Student: The target is a peflin-like protein from Rhipicephalus, possibly just one domain of it: MDSRVVEEFIRRVGQRRTHPPIYLRTAALVLEFCTIRGATDCDDLLNMGCQAIQYWASVFQEFDLDRSGFVSNRGLEAALRECGYPVTGDLLACLCGVYSKDGRVFVDVFVKVCAVVGSVCP

The starting minibinder is: MSARQKILSRLLVVFIRRWSKADDAVERSGPPDAEEIVEREFRKFVRQFKAEYRRKVAEAEQQ

Backbone model:
């Protein structure tokens, strides 16, 4: 992916109200998720990527009621189930071992997890 | 949970562990084209996952 497309995506996400900024690597993975899901040109890719982040951020906010910018491991489980992903105990333990820090999952990490899992789920 | 969902969850555990190691390796290297490397490696892992998922589902559905 052209780095200019990733930078434009970050700029568009930053113009939208209301969630912490995402890191460049997370942005790259979101755009790859969109490509895998059938985005074909730059405008389609950017629009689909922004819509994906809006959706995942809204789900995250359902479980981050005090707007701390993170959820608990149980909050991660609930958010992933809300997105429709098949969360078993083994999968949750794995995700927390990789992505949780001191029992906390930050919004950028949640978006990354959704992009990664969403890219392989049917 | 359906049989397909159980297969998906098991494969996700393997996939997340393998991808996170590759993702960390790319992050530590820090090359100027890190995003392109992430895309290439990620596509490779996604292709491998989907092939294994299809194989496992077909195996399960033949009874």
């Amino acid at each position: 992916m052209d780095s200019r497309v990733v930078e434009e995506f970050i700029r568009r996400v930053g113009q939208r109200r209301t969630h912490p900024p995402i890191y460049l690597r997370t942005a790259a993975l979101v755009l790859e998720f969109c490509t895998i899901r059938g985005a074909t040109d730059c405008d389609d890719l950017l629009n689909m990527g922004c819509q994906a982040i809006q959706y995942w951020a809204s789900v995250f906010q359902e479980f981050d009621l005090d707007r701390s910018g993170f959820v608990s491991n149980r909050g991660l489980e609930a958010a992933l189930r809300e997105c429709g992903y098949p969360v078993t105990g083994d999968l949750l333990a794995c995700l927390c071992g990789v992505y949780s820090k001191d029992g906390r999952v930050f919004v950028d990490v949640f978006v990354k997890v959704c992009a990664v899992v969403g890219s392989v789920c049917p | 949970m359906s049989a397909r969902q159980k297969i998906l969850s098991r494969l996700l555990v393997v996939f997340i562990r393998r991808w996170s190691k590759a993702d960390d390796a790319v992050e530590r290297s820090g090359p100027p084209d890190a995003e392109e490397i992430v895309e290439r490696e990620f596509r490779k892992f996604v292709r491998q996952f989907k092939a294994e998922y299809r194989r496992k589902v077909a195996e399960a559905e033949q009874q």

Tutor: Every structure and binding outcome here is a prediction, with no measured affinity behind it.

Student: What happens with Trp19 to Phe and Lys50 to Trp in the binder?

Tutor: Predicted binding is much weaker, so the starting design remains the parent. Phe19 touches the target's Leu29 and Val116, as tryptophan did. Lys50 only grazed the target, whereas Trp50 hydrogen-bonds to the backbone of Ser119 and lies against Val120 and Cys121. Elsewhere, the binder's Met1 and Gln5 leave target Pro86, and its Tyr53 leaves Pro122. Either substitution could be responsible.

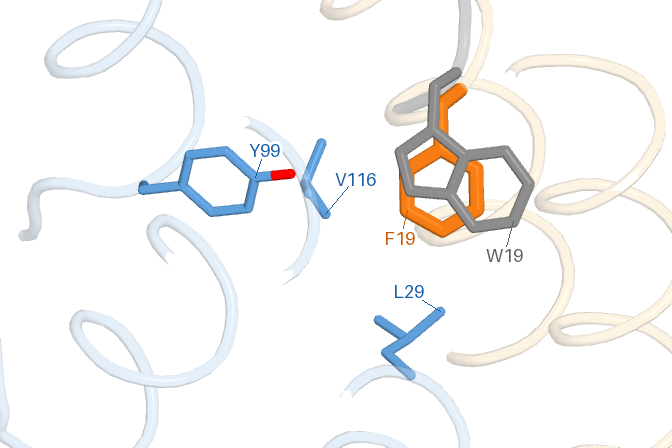
Trp19 to Phe near target Leu29, Tyr99 and Val116, with the old side chain gray, the new one orange and the target's residues blue. Here and below, any dashes link polar atoms that lie close in one sampled model; the description keeps to bonds found in a majority of the models.

Student: How about Val26 to Ile with Glu39 to Arg?

Tutor: This design has stronger predicted binding and becomes the parent. Position 26, in the first helix, hardly reaches target Arg25 with either side chain. In the second helix, Glu39 sat close to the target's Glu32, negative against negative. Arg39 makes a salt bridge with it and a hydrogen bond to target Thr35. Turning repulsion into attraction is the likely explanation, although the substitutions are not tested separately.

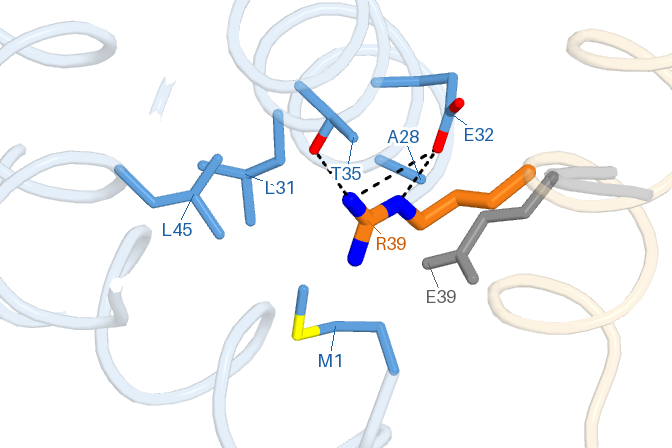
Glu39 to Arg, with target residues including Ala28, Glu32 and Thr35.

Student: And Glu35 to Leu on that parent?

Tutor: Predicted binding is about the same, and Glu35 stays. In the second helix, it rests against the target's Leu24 and Ala28. Leucine keeps Leu24 and trades Ala28 for Arg25, while the binder's Val38 loses target Leu29. A more hydrophobic side chain seems to offer no net advantage here.

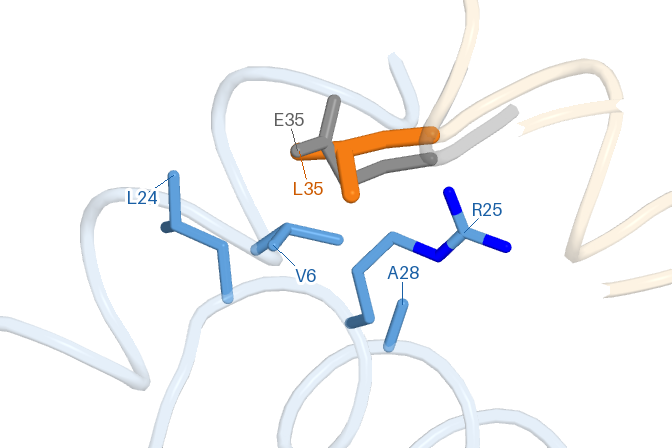
Glu35 to Leu beside target Val6, Leu24, Arg25 and Ala28.

Student: What does Leu12 to Ile do?

Tutor: It makes little difference to predicted binding, so the parent stands. Both isomers reach from the first helix to target Leu91, and isoleucine also meets Val120. Offsetting that, perhaps, the binder's Leu8 and Phe15 lose some packing and its Ser9 loses a hydrogen bond to target Thr88.

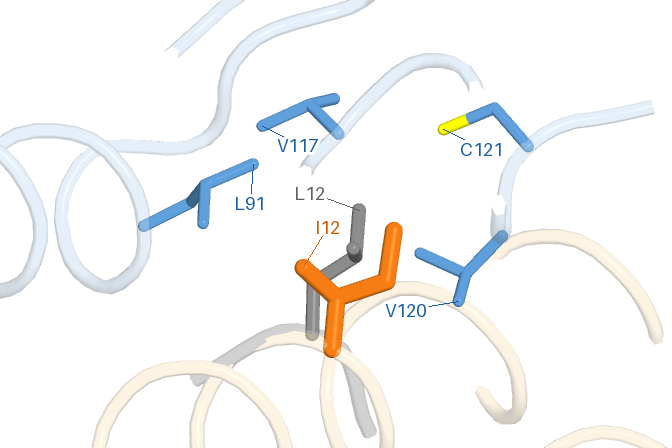
Leu12 to Ile among target Leu91, Val117, Val120 and Cys121.

Student: And the same exchange one helical turn earlier, Leu8 to Ile?

Tutor: Predicted binding barely moves, and Leu8 is kept. Leucine spans the target's loop residues Pro86, Cys121 and Pro122, while isoleucine holds only Pro122. The binder's Gln5 picks up Pro86 and its Leu12 picks up Val120, so neighbours may compensate.

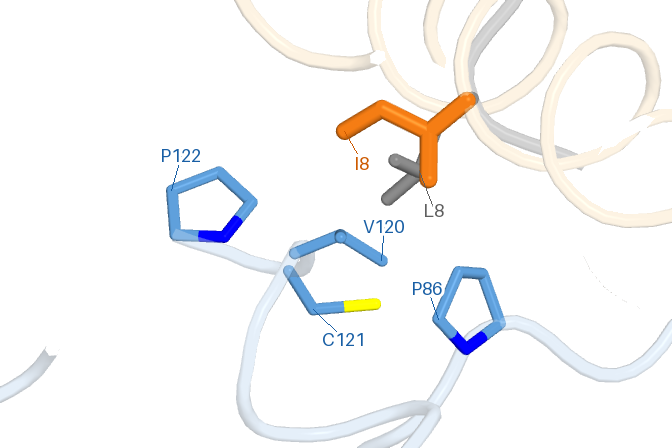
Leu8 to Ile near target Pro86, Val120, Cys121 and Pro122.

Student: What about Ala3 to Lys together with Ser9 to Ala?

Tutor: The pair leaves predicted binding essentially level and is not carried forward. Position 3 has no consistent contact with the target either way. Alanine at 9 lacks the hydroxyl that bonded to target Thr88, but still rests against that residue. The hydrogen bond appears dispensable.

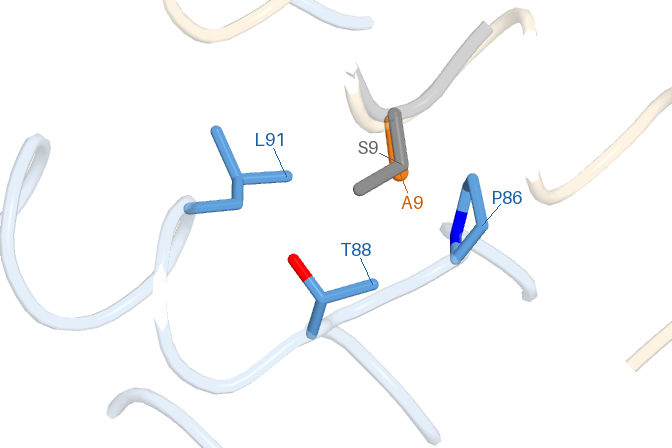
Ser9 to Ala beside target Pro86, Thr88 and Leu91.

Student: How does Asp23 to Glu fare?

Tutor: There is no clear change in predicted binding, so Asp23 remains. This first-helix aspartate has a salt bridge and a backbone hydrogen bond with target Arg25. Glutamate, one carbon longer, pairs with target Lys112 instead. Exchanging one positive partner for another plausibly comes out even.

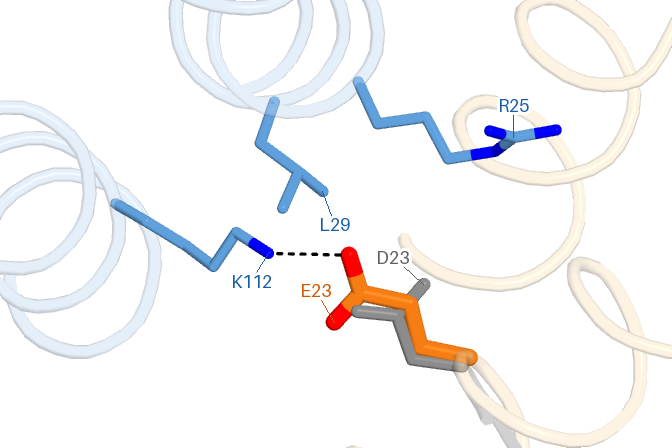
Asp23 to Glu with target Arg25, Leu29 and Lys112.

Student: What comes of Arg17 to Met?

Tutor: Predicted binding holds steady, and the parent is unchanged. Arg17, in the first helix, lies against target Cys94 without forming a salt bridge, and methionine makes the same contact. That suggests the carbon chain serves here and the charge matters little.

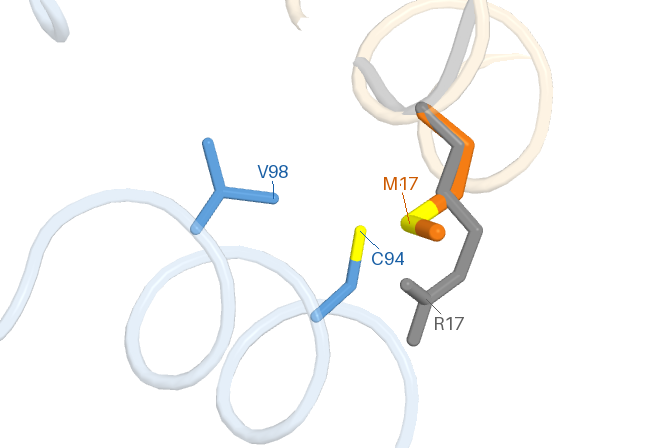
Arg17 to Met near target Cys94 and Val98.

Student: And Glu27 to Thr?

Tutor: Predicted binding is stronger, making this the new parent. Glu27, in the first helix, merely brushed target Arg25, whereas threonine hydrogen-bonds to it. The binder's Glu35 also gains a salt bridge to that arginine. The shorter, neutral side chain may let Arg25 settle between the two partners. An opposite charge nearby does not guarantee a useful interaction.

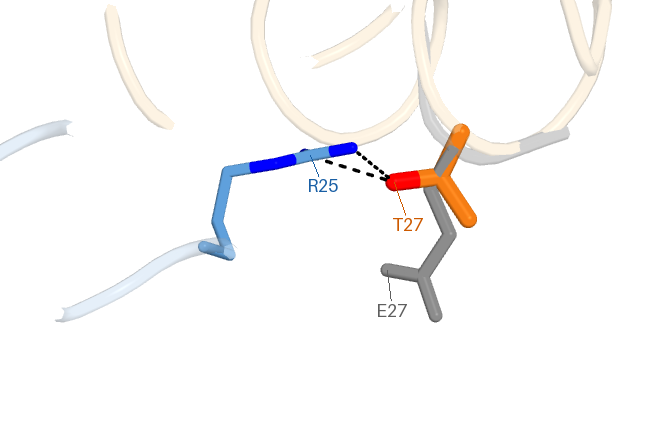
Glu27 to Thr beside target Arg25.

Student: On this parent, what about Glu35 to Leu combined with Lys50 to Trp?

Tutor: Predicted binding comes out weaker, and both are dropped. Leu35 touches target Leu24 and Arg25 but cannot make the salt bridge that Glu35 now has. Trp50 again bonds to the backbone of target Ser119 and covers Val120 through Pro122, while the binder's Ile16 loses Val98 and its Trp19 loses Leu29.

Student: Wasn't Leu35 harmless before?

Tutor: Yes, but that parent had no such salt bridge to lose. Trp50 is also suspect, since both designs carrying it have weaker predicted binding, yet it never appears alone.

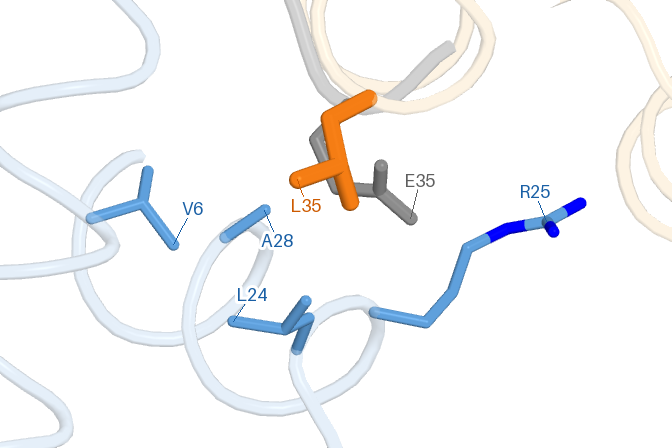
Glu35 to Leu near target Val6, Leu24, Arg25 and Ala28.

Student: What does Arg17 to Lys give?

Tutor: Much the same predicted binding, so arginine stays. Lysine leans on target Cys94 just as arginine and methionine do, consistent with several long side chains serving equally well.

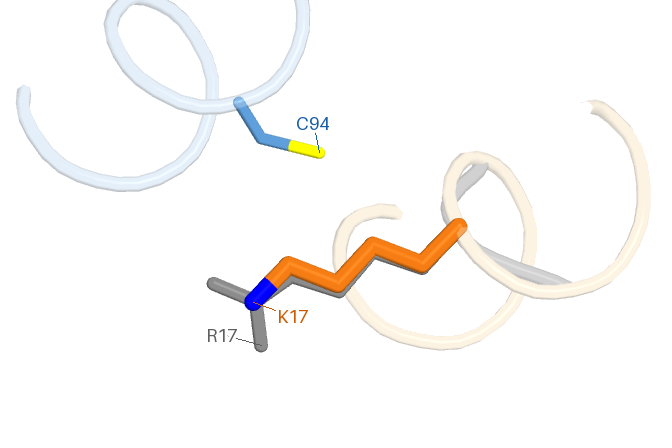
Arg17 to Lys next to target Cys94.

Student: And its neighbour, Ile16 to Val?

Tutor: Predicted binding is comparable, and the parent keeps Ile16. Isoleucine sits against Cys94, Leu95 and Val98 on a target helix. Valine, one carbon smaller, no longer reaches Val98. Meanwhile the binder's Phe15 regains target Val116 and its Ser9 bonds to the backbone of Pro86, which may balance the loss.

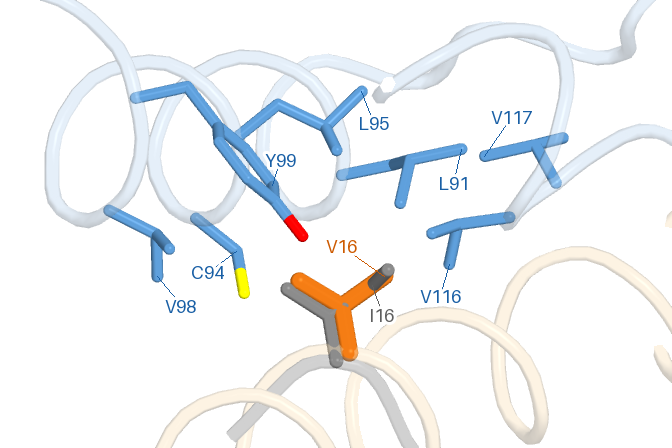
Ile16 to Val, with target residues including Cys94, Leu95 and Val98.

Student: How about Ala34 to Met with Phe49 to Glu?

Tutor: No real shift appears in predicted binding, and neither is adopted. Position 34 scarcely meets target Arg25 before or after. In the second helix, Glu49 touches target Val120 as phenylalanine did, so the ring seems unnecessary. The binder's Trp19 loses Leu29 and Val116 while small contacts form elsewhere, and the contacts don't explain why this evens out.

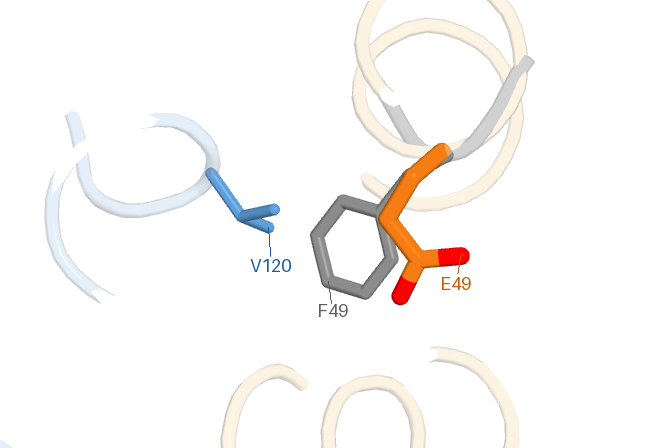
Phe49 to Glu beside target Val120.

Student: What happens with Leu8 to His and Glu52 to Ala?

Tutor: Predicted binding stays near the parent's, and the parent is retained. Histidine gives up leucine's contacts with target Pro86 and Pro122, but touches Cys121 and hydrogen-bonds to the backbone of Val120. Position 52 has no lasting contact in either form. A polar bond can apparently stand in for hydrophobic packing at position 8.

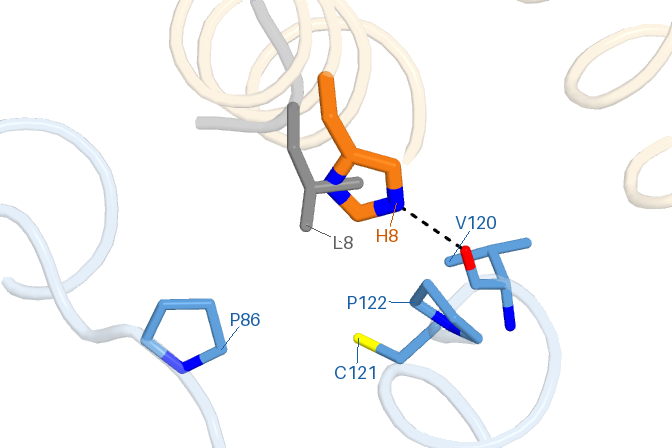
Leu8 to His among target Pro86, Val120, Cys121 and Pro122.

Student: And Val13 to Ile with Glu36 to Gln?

Tutor: These leave predicted binding roughly unchanged and are set aside. Ile13 meets the same target residues as valine, Asp90, Leu91 and Cys94, so its extra carbon finds no new partner. The binder's Gln36 rests on target Asp2, which glutamate only skimmed, with no evident benefit.

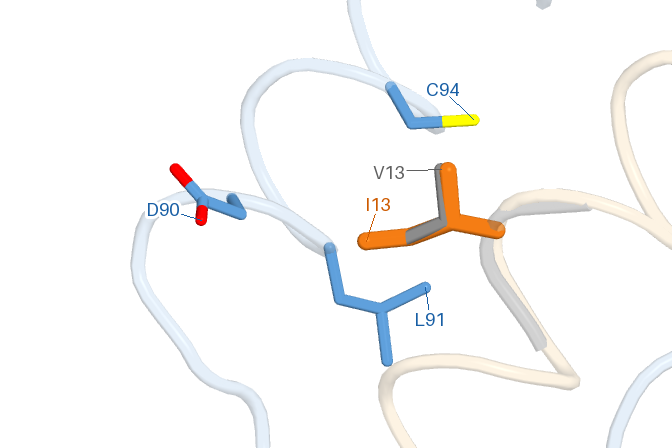
Val13 to Ile against target Asp90, Leu91 and Cys94.

Student: What about Leu12 to Phe?

Tutor: Predicted binding is far weaker, so leucine stays. The ring keeps target Leu91 and adds Val120 and Cys121. However, the binder's Val13 loses Leu91, its Ile16 loses Val98, and its Glu35 loses the salt bridge to Arg25. Since isoleucine is tolerated, the likely problem is bulk, with the ring nudging the binder out of its fit.

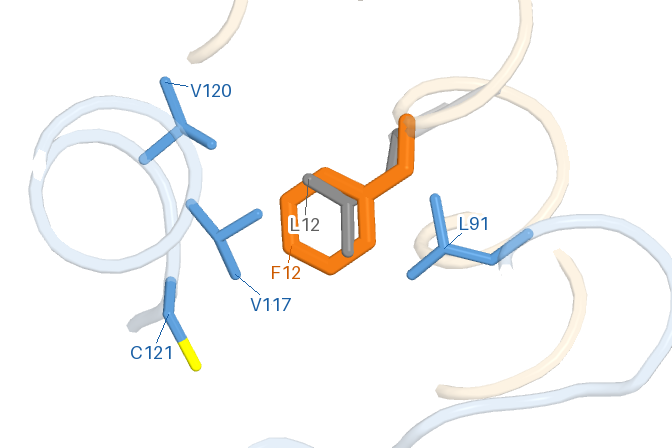
Leu12 to Phe among target Leu91, Val117, Val120 and Cys121.

Student: Which design is best overall?

Tutor: The one carrying Val26 to Ile, Glu39 to Arg and Glu27 to Thr. Its predicted binding is much stronger than the starting design's, and its interface is modelled with confidence: MSARQKILSRLLVVFIRRWSKADDAITRSGPPDAEEIVRREFRKFVRQFKAEYRRKVAEAEQQ

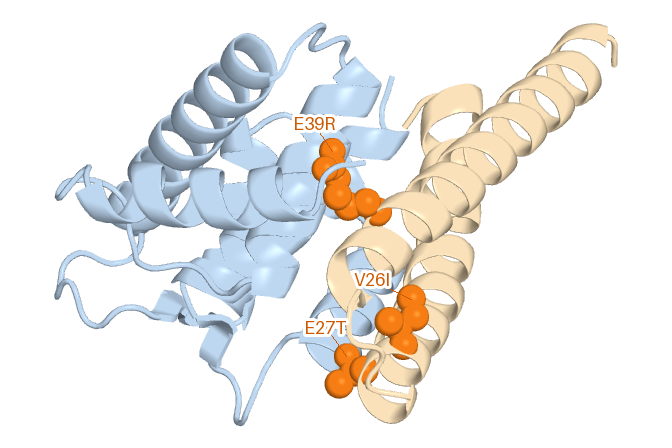
The final complex, with the target pale blue, the binder pale orange and side chains that differ from the start as orange spheres.

Student: So what does this target want from a binder?

Tutor: The predictions favor a hydrophobic face flanked by well-matched polar groups. On the binder's first helix, Leu12, Val13 and Ile16 cover the target's Leu91, Cys94, Leu95 and Val98, and medium-sized aliphatic side chains suit them. Trp19 and the second helix's Phe42 meet target Leu29 and Val116, while Val46 meets Ile36 and Val120. Phe42 and Val46 are never varied, so their importance is inferred from contacts.

Around that face, the predictions favor positive charge toward target Glu32, from Arg39 and Arg43. Toward target Arg25, they favor a small hydrogen-bonding residue at 27, with acids at 23 and 35. Binder positions 8, 9, 17 and 49 look more forgiving.

They argue against an aromatic ring at 12 and, less directly, an acid at 39. Trp50 calls for caution, as do the substitutions that accompany it, Phe19 and the loss of Glu35 once it pairs with Arg25. Extra contacts from a larger side chain can come at the expense of the fit elsewhere.